Interviewer: The target is an RNA-binding protein from Oscillospiraceae, possibly a single domain of it, and the binder is a nanobody.

Target sequence: MELKGVVAKSAAGHDKDSFYLVVRDDGEFCYIADGRRRKLEKPKRKNKKHLKPTKTVVDVSSVKTDKQLRGILKAFNNSSEED

Starting nanobody: EVQLQASGGGLVQAGGSLRLSCAASGRTSNIKTIAWFRQAPGKEREFVTAIFLASGKASYTDSVKGRFTISRDNAKNTVYLEMNSLKPEDTAVYYCATRLSPYPIIDMDPDYYSYWGQGTQVTVSS

In silico complex, binder last:
């Protein structure tokens, strides 16, 4: 399953339970960023099986800055606890 | 405010083709994506495909990959869905939808979409 552009929740590691944008999909592995600890210029490599994809897809080519990425992910990271 | 108008449905034999249109009007500068959903009788709306209007990149549900193609004509504020190799399982009312967002985002959950066209019926007979 190709995940580039998918917003996904990490199921493992130091990134567990946070949401990220998959900026690159290399088959078994993906590269993730959130514009905070995992900046666009330094995405982290993760095994695809440790990601829980959401139903949200973003056009990665339109995300130019960490600020934009934080804005996109705000709804996931702030509202996962319910309003 | 955005208005969407879906059209192009009809009755076709299995293996046939149809082309749907979704025309957007109103404040179209506020939309970044248009999505197609479908709803068979007694079932919930399900995601079919969507397109990022600026880039032309698209996402498809697995059951339609290779058979359906979404495209856009930004000059006409219109999105097209070319449906080929149609199967009886494709029978549904097809809806186009959009959401207001500063970001080009496709959601596969219909609850994220605020603007919906009236549906157009697609019926595929054996």
């Amino acid at each position: 399953m190709e995940l580039k552009g998918v917003v996904a929740k990490s199921a493992a590691g130091h990134d567990k339970d946070s949401f990220y944008l998959v900026v690159r999909d290399d088959g078994e592995f993906c590269y993730i960023a959130d514009g905070r600890r995992r900046k666009l210029e330094k995405p982290k490599r993760k095994n695809k099986k440790h990601l829980k994809p959401t139903k949200t897809v973003v056009d990665v080519s339109s995300v130019k800055t960490d600020k934009q990425l934080r804005g996109i992910l705000k709804a996931f990271n702030n509202s996962s606890e319910e309003d | 405010e955005v208005q969407l108008q879906a059209s192009g449905g009809g009755l076709v034999q299995a293996g046939g083709s149809l082309r749907l249109s979704c025309a957007a009007s109103g404040r179209t500068s506020n939309i970044k994506t248009i999505a197609w959903f479908r709803q068979a009788p007694g079932k919930e709306r399900e995601f079919v495909t969507a397109i990022f209007l600026a880039s032309g990149k698209a996402s498809y549900t697995d059951s339609v990959k290779g058979r359906f193609t979404i495209s856009r004509d930004n000059a006409k504020n219109t999105v097209y869905l070319e449906m080929n190799s149609l199967k009886p399982e494709d029978t549904a009312v097809y809806y186009c939808a959009t959401r207001l967002s500063p970001y080009p985002i496709i959601d596969m959950d219909p609850d994220y979409y605020s603007y919906w066209g009236q549906g157009t019926q697609v019926t595929v007979s054996s």

How does this design sit on the target?

Designer: All structures and outcomes here come from computer modelling and are untested by experiment. Numbering runs sequentially along each chain, not by an antibody scheme.

CDR3 lies along the target's T56–V58 strand and its flanking loop residues. Binder P104, I106 and M108 form backbone-to-backbone hydrogen bonds with target D59, V57 and K55, respectively. Binder D107 hydrogen-bonds to target T56, and binder Y103 rests against the target's helical Q68, G71 and I72. From CDR2, F52 covers target V57, V58 and D59, while binder S55 and K57 meet target D59 with a hydrogen bond and a salt bridge.

Interviewer: What does D107S+M108Y do in CDR3?

Designer: It outperforms the start in silico and becomes the reference, the design to beat. Binder S107 gives up aspartate's hydrogen bond to target T56 and only brushes K55 and T56. Binder Y108 keeps methionine's backbone bond and contact with target K55, and also reaches V57. An aromatic ring plausibly suits the valine and the lysine's hydrocarbon stem, but the swaps come together, so neither can claim the gain.

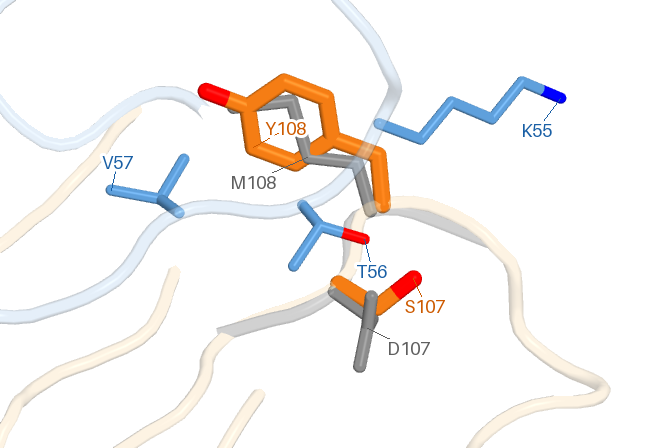
D107S+M108Y beside target K55, T56 and V57, with old side chains gray, new ones orange and target residues blue. Here and below, any dashes link polar atoms that lie close in one sampled model; a bond that most other predictions lack is treated as absent in the text.

Interviewer: What about S55T in CDR2?

Designer: That design ranks lower than the reference. Threonine hydrogen-bonds to target D59 just as serine does, so the contacts don't explain the drop. Its extra methyl group may fit awkwardly there.

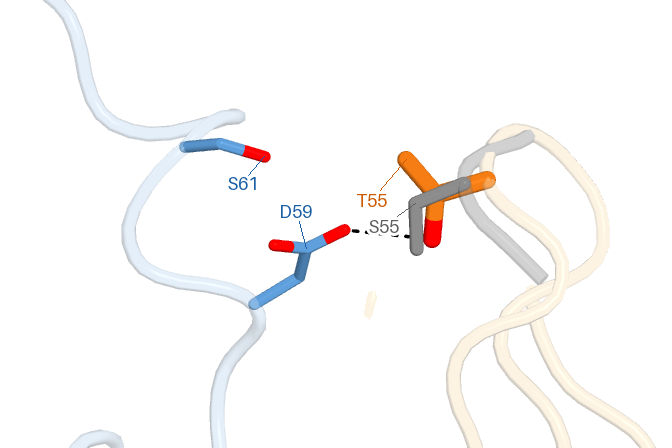
Binder S55T near target D59 and S61.

Interviewer: And A58G, in the same loop?

Designer: The ranking is essentially unchanged, so the reference keeps its alanine. Neither residue stays in touch with the target, and the methyl group appears dispensable.

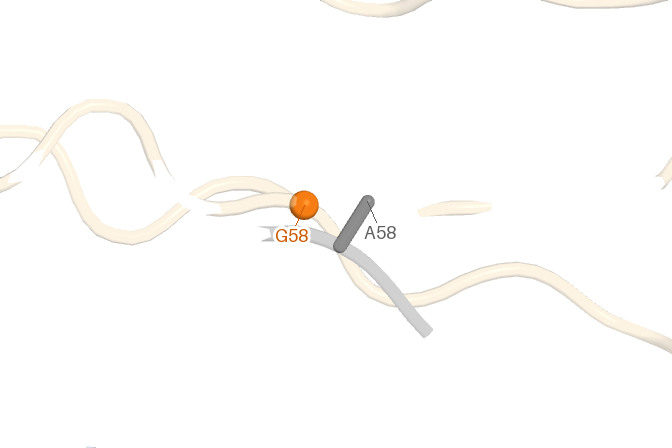
Binder A58G, with no target residue close enough to show.

Interviewer: How does S107L fare in CDR3?

Designer: It is expected to hurt badly. Binder S107 only grazes target K55 and T56, yet with leucine the model cannot place the nanobody reliably. My inference is that a bulky, greasy side chain is ill suited to this spot beside the target strand, where the smaller, polar aspartate and serine both fit.

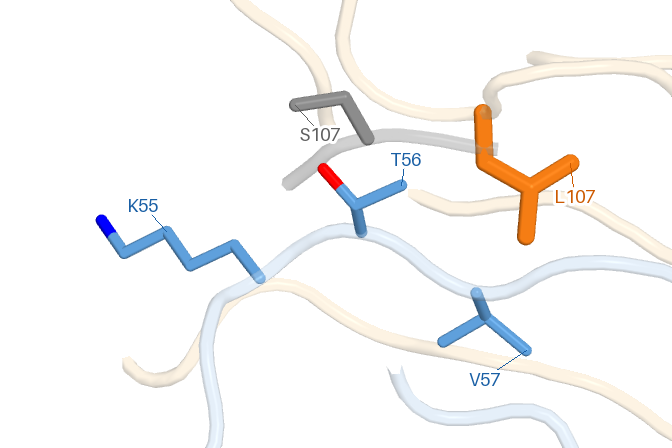
Binder S107L alongside target K55, T56 and V57.

Interviewer: What happens with Y103I+I105A, both in CDR3?

Designer: The pair underperforms by a wide margin. In the reference, binder Y103 leans on target I72, and I105 lightly touches T56, V57, V58 and I72. The variant has no dependable binding geometry. Shrinking both side chains may strip hydrophobic cover from the target's strand and helix, though I can't divide the blame.

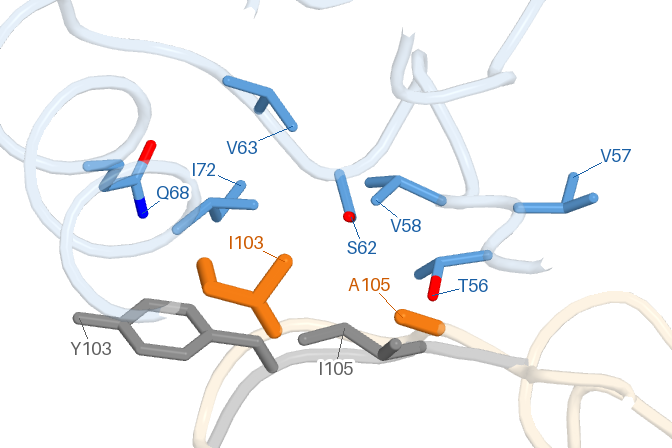
Binder Y103I+I105A near target T56, V57, V58, Q68 and I72.

Interviewer: What comes of T33S+I34V in CDR1?

Designer: This design ranks higher and takes over as the reference. Neither position makes lasting contact with the target before or after, so the interface offers no explanation. Each swap trims one carbon, which might alter how the binding loops are supported, but that is conjecture.

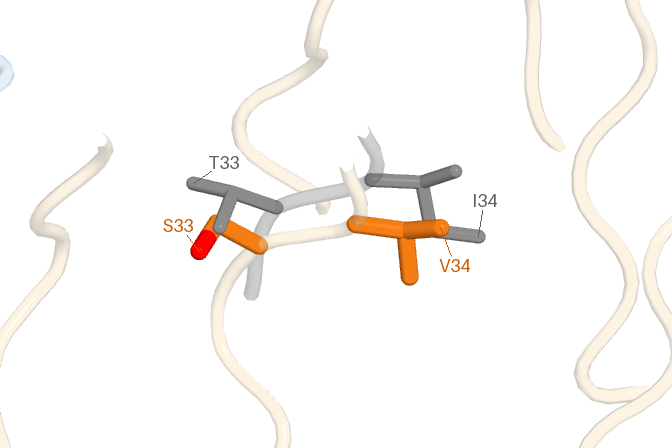
Binder T33S+I34V, with no target residues near enough to draw.

Interviewer: Back in CDR3, what about I106T+Y108F?

Designer: It falls far below the reference in the ranking. Binder I106 and Y108 bond to the backbone of target V57 and K55, respectively, and both nestle against V57. After the swaps, the model is unsure where the nanobody sits. Threonine brings polarity to a hydrophobic contact and phenylalanine drops tyrosine's hydroxyl; either or both could be responsible.

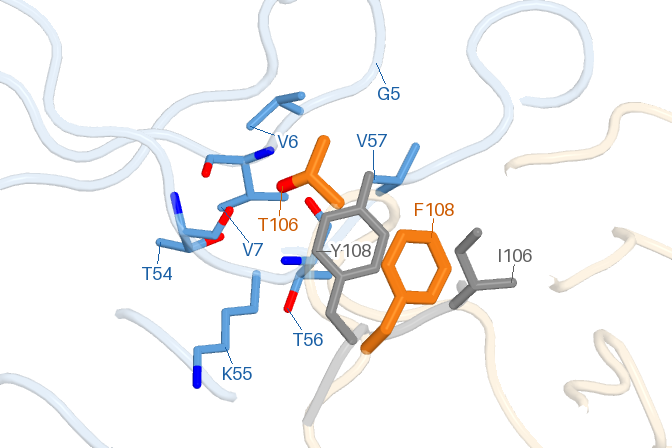
Binder I106T+Y108F laid onto the earlier design's pose, near target V6, T54, K55, T56 and V57.

Interviewer: How does F52M in CDR2 compare?

Designer: It underperforms severely in silico. Binder F52 spreads across target V57, V58 and D59, whereas methionine leaves the binding arrangement uncertain. Methionine is hydrophobic too, so the ring's flat, rigid shape probably matters.

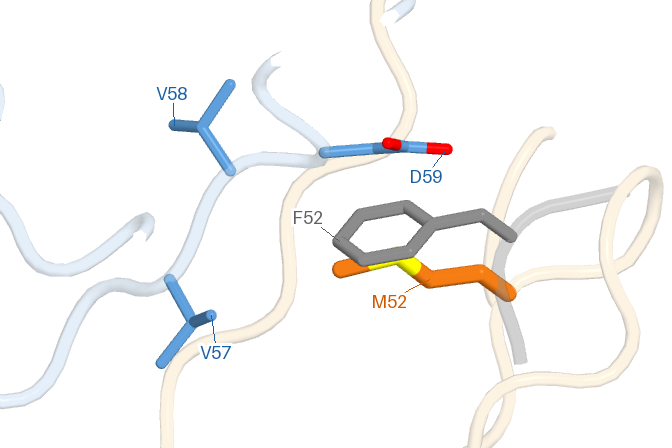
Binder F52M facing target V57, V58 and D59.

Interviewer: And S55E+D109N, spanning CDR2 and CDR3?

Designer: Together they are expected to hurt a great deal. Binder S55's hydrogen bond to target D59 disappears, and glutamate merely skims D59 and S61. Binder N109 has the same faint contact with target K55 as aspartate, plus a glancing one with D83. Placing a negative charge beside target D59 is a likely problem, though removing one near target K55 could contribute.

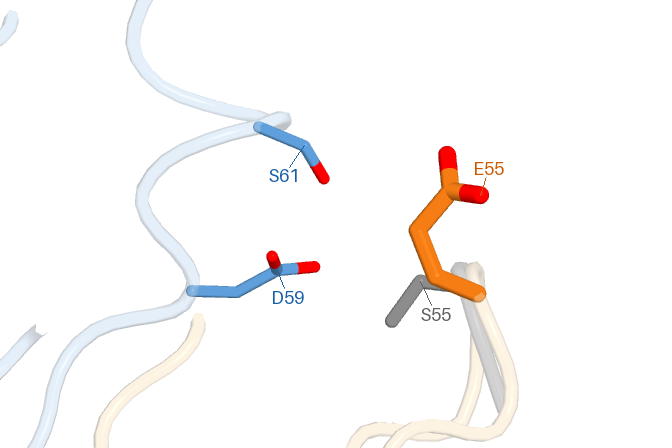
The binder's S55E swap beside target D59 and S61.

Interviewer: What does F52V do in CDR2?

Designer: It ranks much lower. Phenylalanine's contact with target V57, V58 and D59 gives way to a complex the model cannot settle on. Valine is presumably too short to cover that surface. As with methionine, hydrophobicity alone seems insufficient.

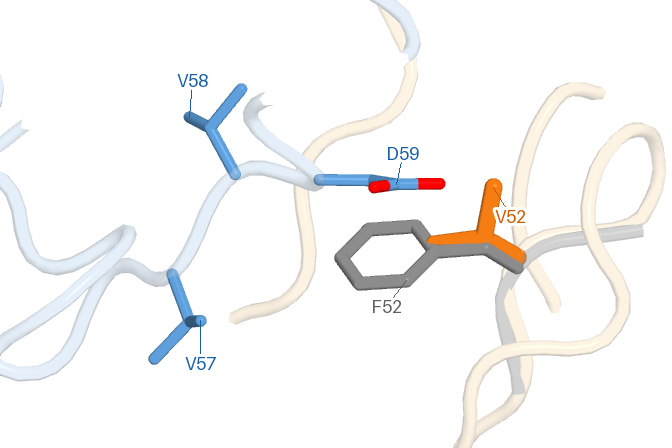
Binder F52V opposite target V57, V58 and D59.

Interviewer: What is the result of Y103S+P104S in CDR3?

Designer: That design underperforms heavily. Binder Y103 reaches target Q68, G71 and I72 in the reference, but serine reaches only I72. Binder S104 retains the backbone bond to target D59 while losing proline's close fit against D59 and S62. Less coverage of the target's helices and a floppier loop are both plausible causes.

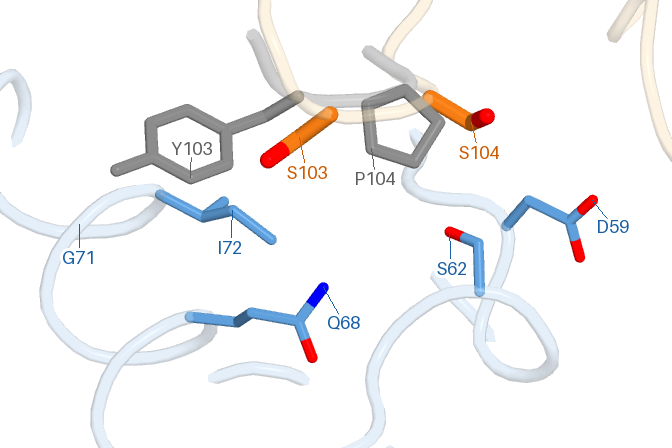
Binder Y103S+P104S near target D59, S62, Q68, G71 and I72.

Interviewer: Suppose CDR2 and CDR3 change together, with F52V+I105V?

Designer: The ranking drops steeply. The reference sets binder F52 against target V57 through D59 and binder I105 against I72, while the variant yields no trustworthy placement. F52V alone already does that, so this says little about valine at 105.

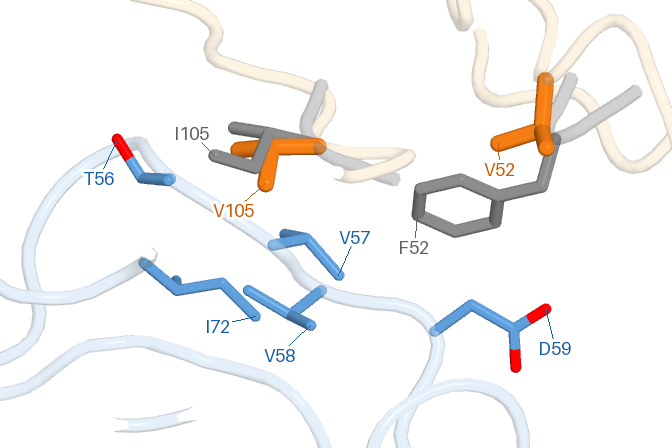
Binder F52V+I105V around target T56, V57, V58, D59 and I72.

Interviewer: And I106V by itself in CDR3?

Designer: It ranks about level with the reference, which keeps isoleucine. Valine preserves both the backbone bond to target V57 and the snug contact with it. Both side chains are hydrophobic, beta-branched and comfortable in an extended backbone, so the extra carbon seems unnecessary.

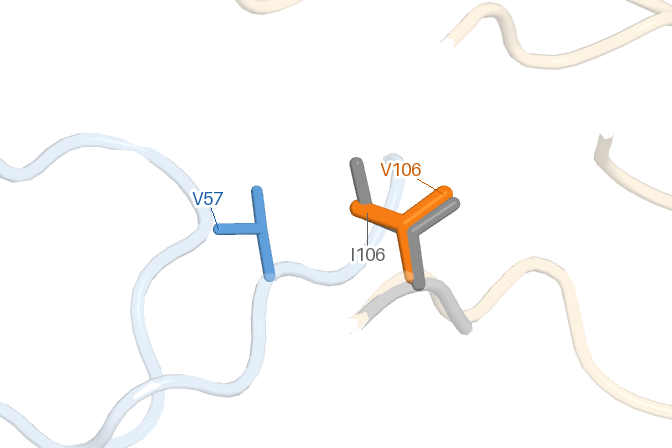
Binder I106V against target V57.

Interviewer: What about P104N, in the same loop?

Designer: It is expected to help, and this design becomes the reference. Binder N104 keeps the backbone bond to target D59 and the contact with S62, although it no longer presses against D59. No added contact accounts for the gain. Asparagine may suit these polar neighbors or let the loop relax. Proline's rigidity is evidently not required, which suggests the Y103S+P104S result owes more to losing tyrosine, though serine at 104 is never tested alone.

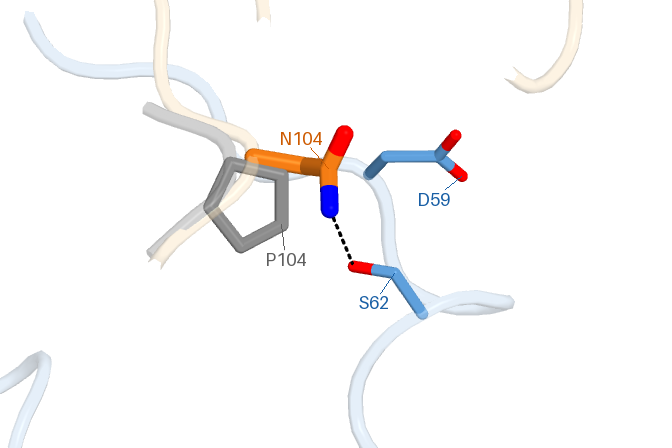
Binder P104N beside target D59 and S62.

Interviewer: How does I105L+S107P turn out in CDR3?

Designer: It ranks far lower. In the current reference, binder I105 rests on target I72, and S107 hydrogen-bonds to the backbone of target K55. With the swaps, no convincing binding mode emerges. Proline has no hydroxyl or backbone NH to donate a hydrogen bond, and could kink the paired segment. Leucine's different branching might also fit poorly, and the effects can't be separated.

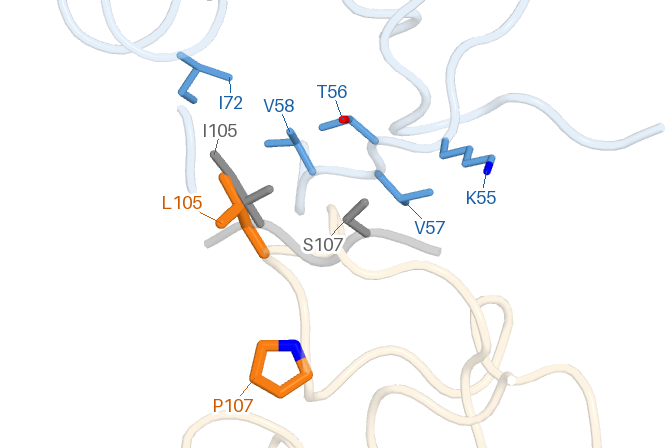
Binder I105L+S107P near target K55, T56, V57, V58 and I72.

Interviewer: What about N30G+S101G, in CDR1 and CDR3?

Designer: There is no appreciable change in rank, and the reference stands. Neither position holds a contact with the target, with or without its side chain, which may be why the glycines are tolerated.

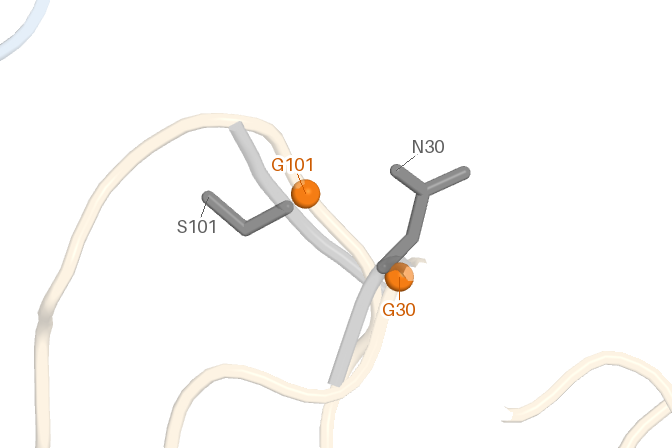
Binder N30G+S101G, with no target residue within drawing range.

Interviewer: Which design comes out best overall?

Designer: The one carrying T33S+I34V+P104N+D107S+M108Y. It far outperforms the start in silico, and its interface is predicted with confidence.

Final nanobody: EVQLQASGGGLVQAGGSLRLSCAASGRTSNIKSVAWFRQAPGKEREFVTAIFLASGKASYTDSVKGRFTISRDNAKNTVYLEMNSLKPEDTAVYYCATRLSPYNIISYDPDYYSYWGQGTQVTVSS

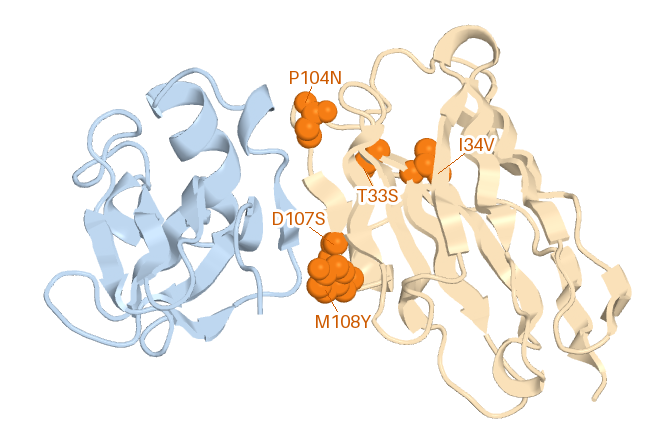
The whole final complex, with the target pale blue, the binder pale orange and side chains that differ from the start as orange spheres.

Interviewer: So what does this target want from a binder?

Designer: The predictions favor a CDR3 that pairs with the target's backbone, with binder 104, 106 and 108 bonding to target D59, V57 and K55. Asparagine is preferred over proline at 104, and isoleucine or valine serves at 106. Small, polar serine at 107 and tyrosine at 108 are favored as a pair. Binder Y103 and I105 supply hydrophobic bulk over target I72, and D109 lies against target K55.

In CDR2, the predictions favor the aromatic F52 over target V57 through D59, and serine at 55 to hydrogen-bond with D59. Binder K57 adds a salt bridge to that aspartate, though no swap tests it. Away from the interface, the CDR1 pair S33 and V34 is favored for reasons the contacts don't reveal.

The clearest swaps to avoid are methionine or valine at binder 52, threonine at 55 and leucine at 107. On the weaker evidence of paired swaps, the predictions also discourage an acid facing target D59, a polar residue at binder 106, proline at 107 and smaller side chains over the target's I72 helix.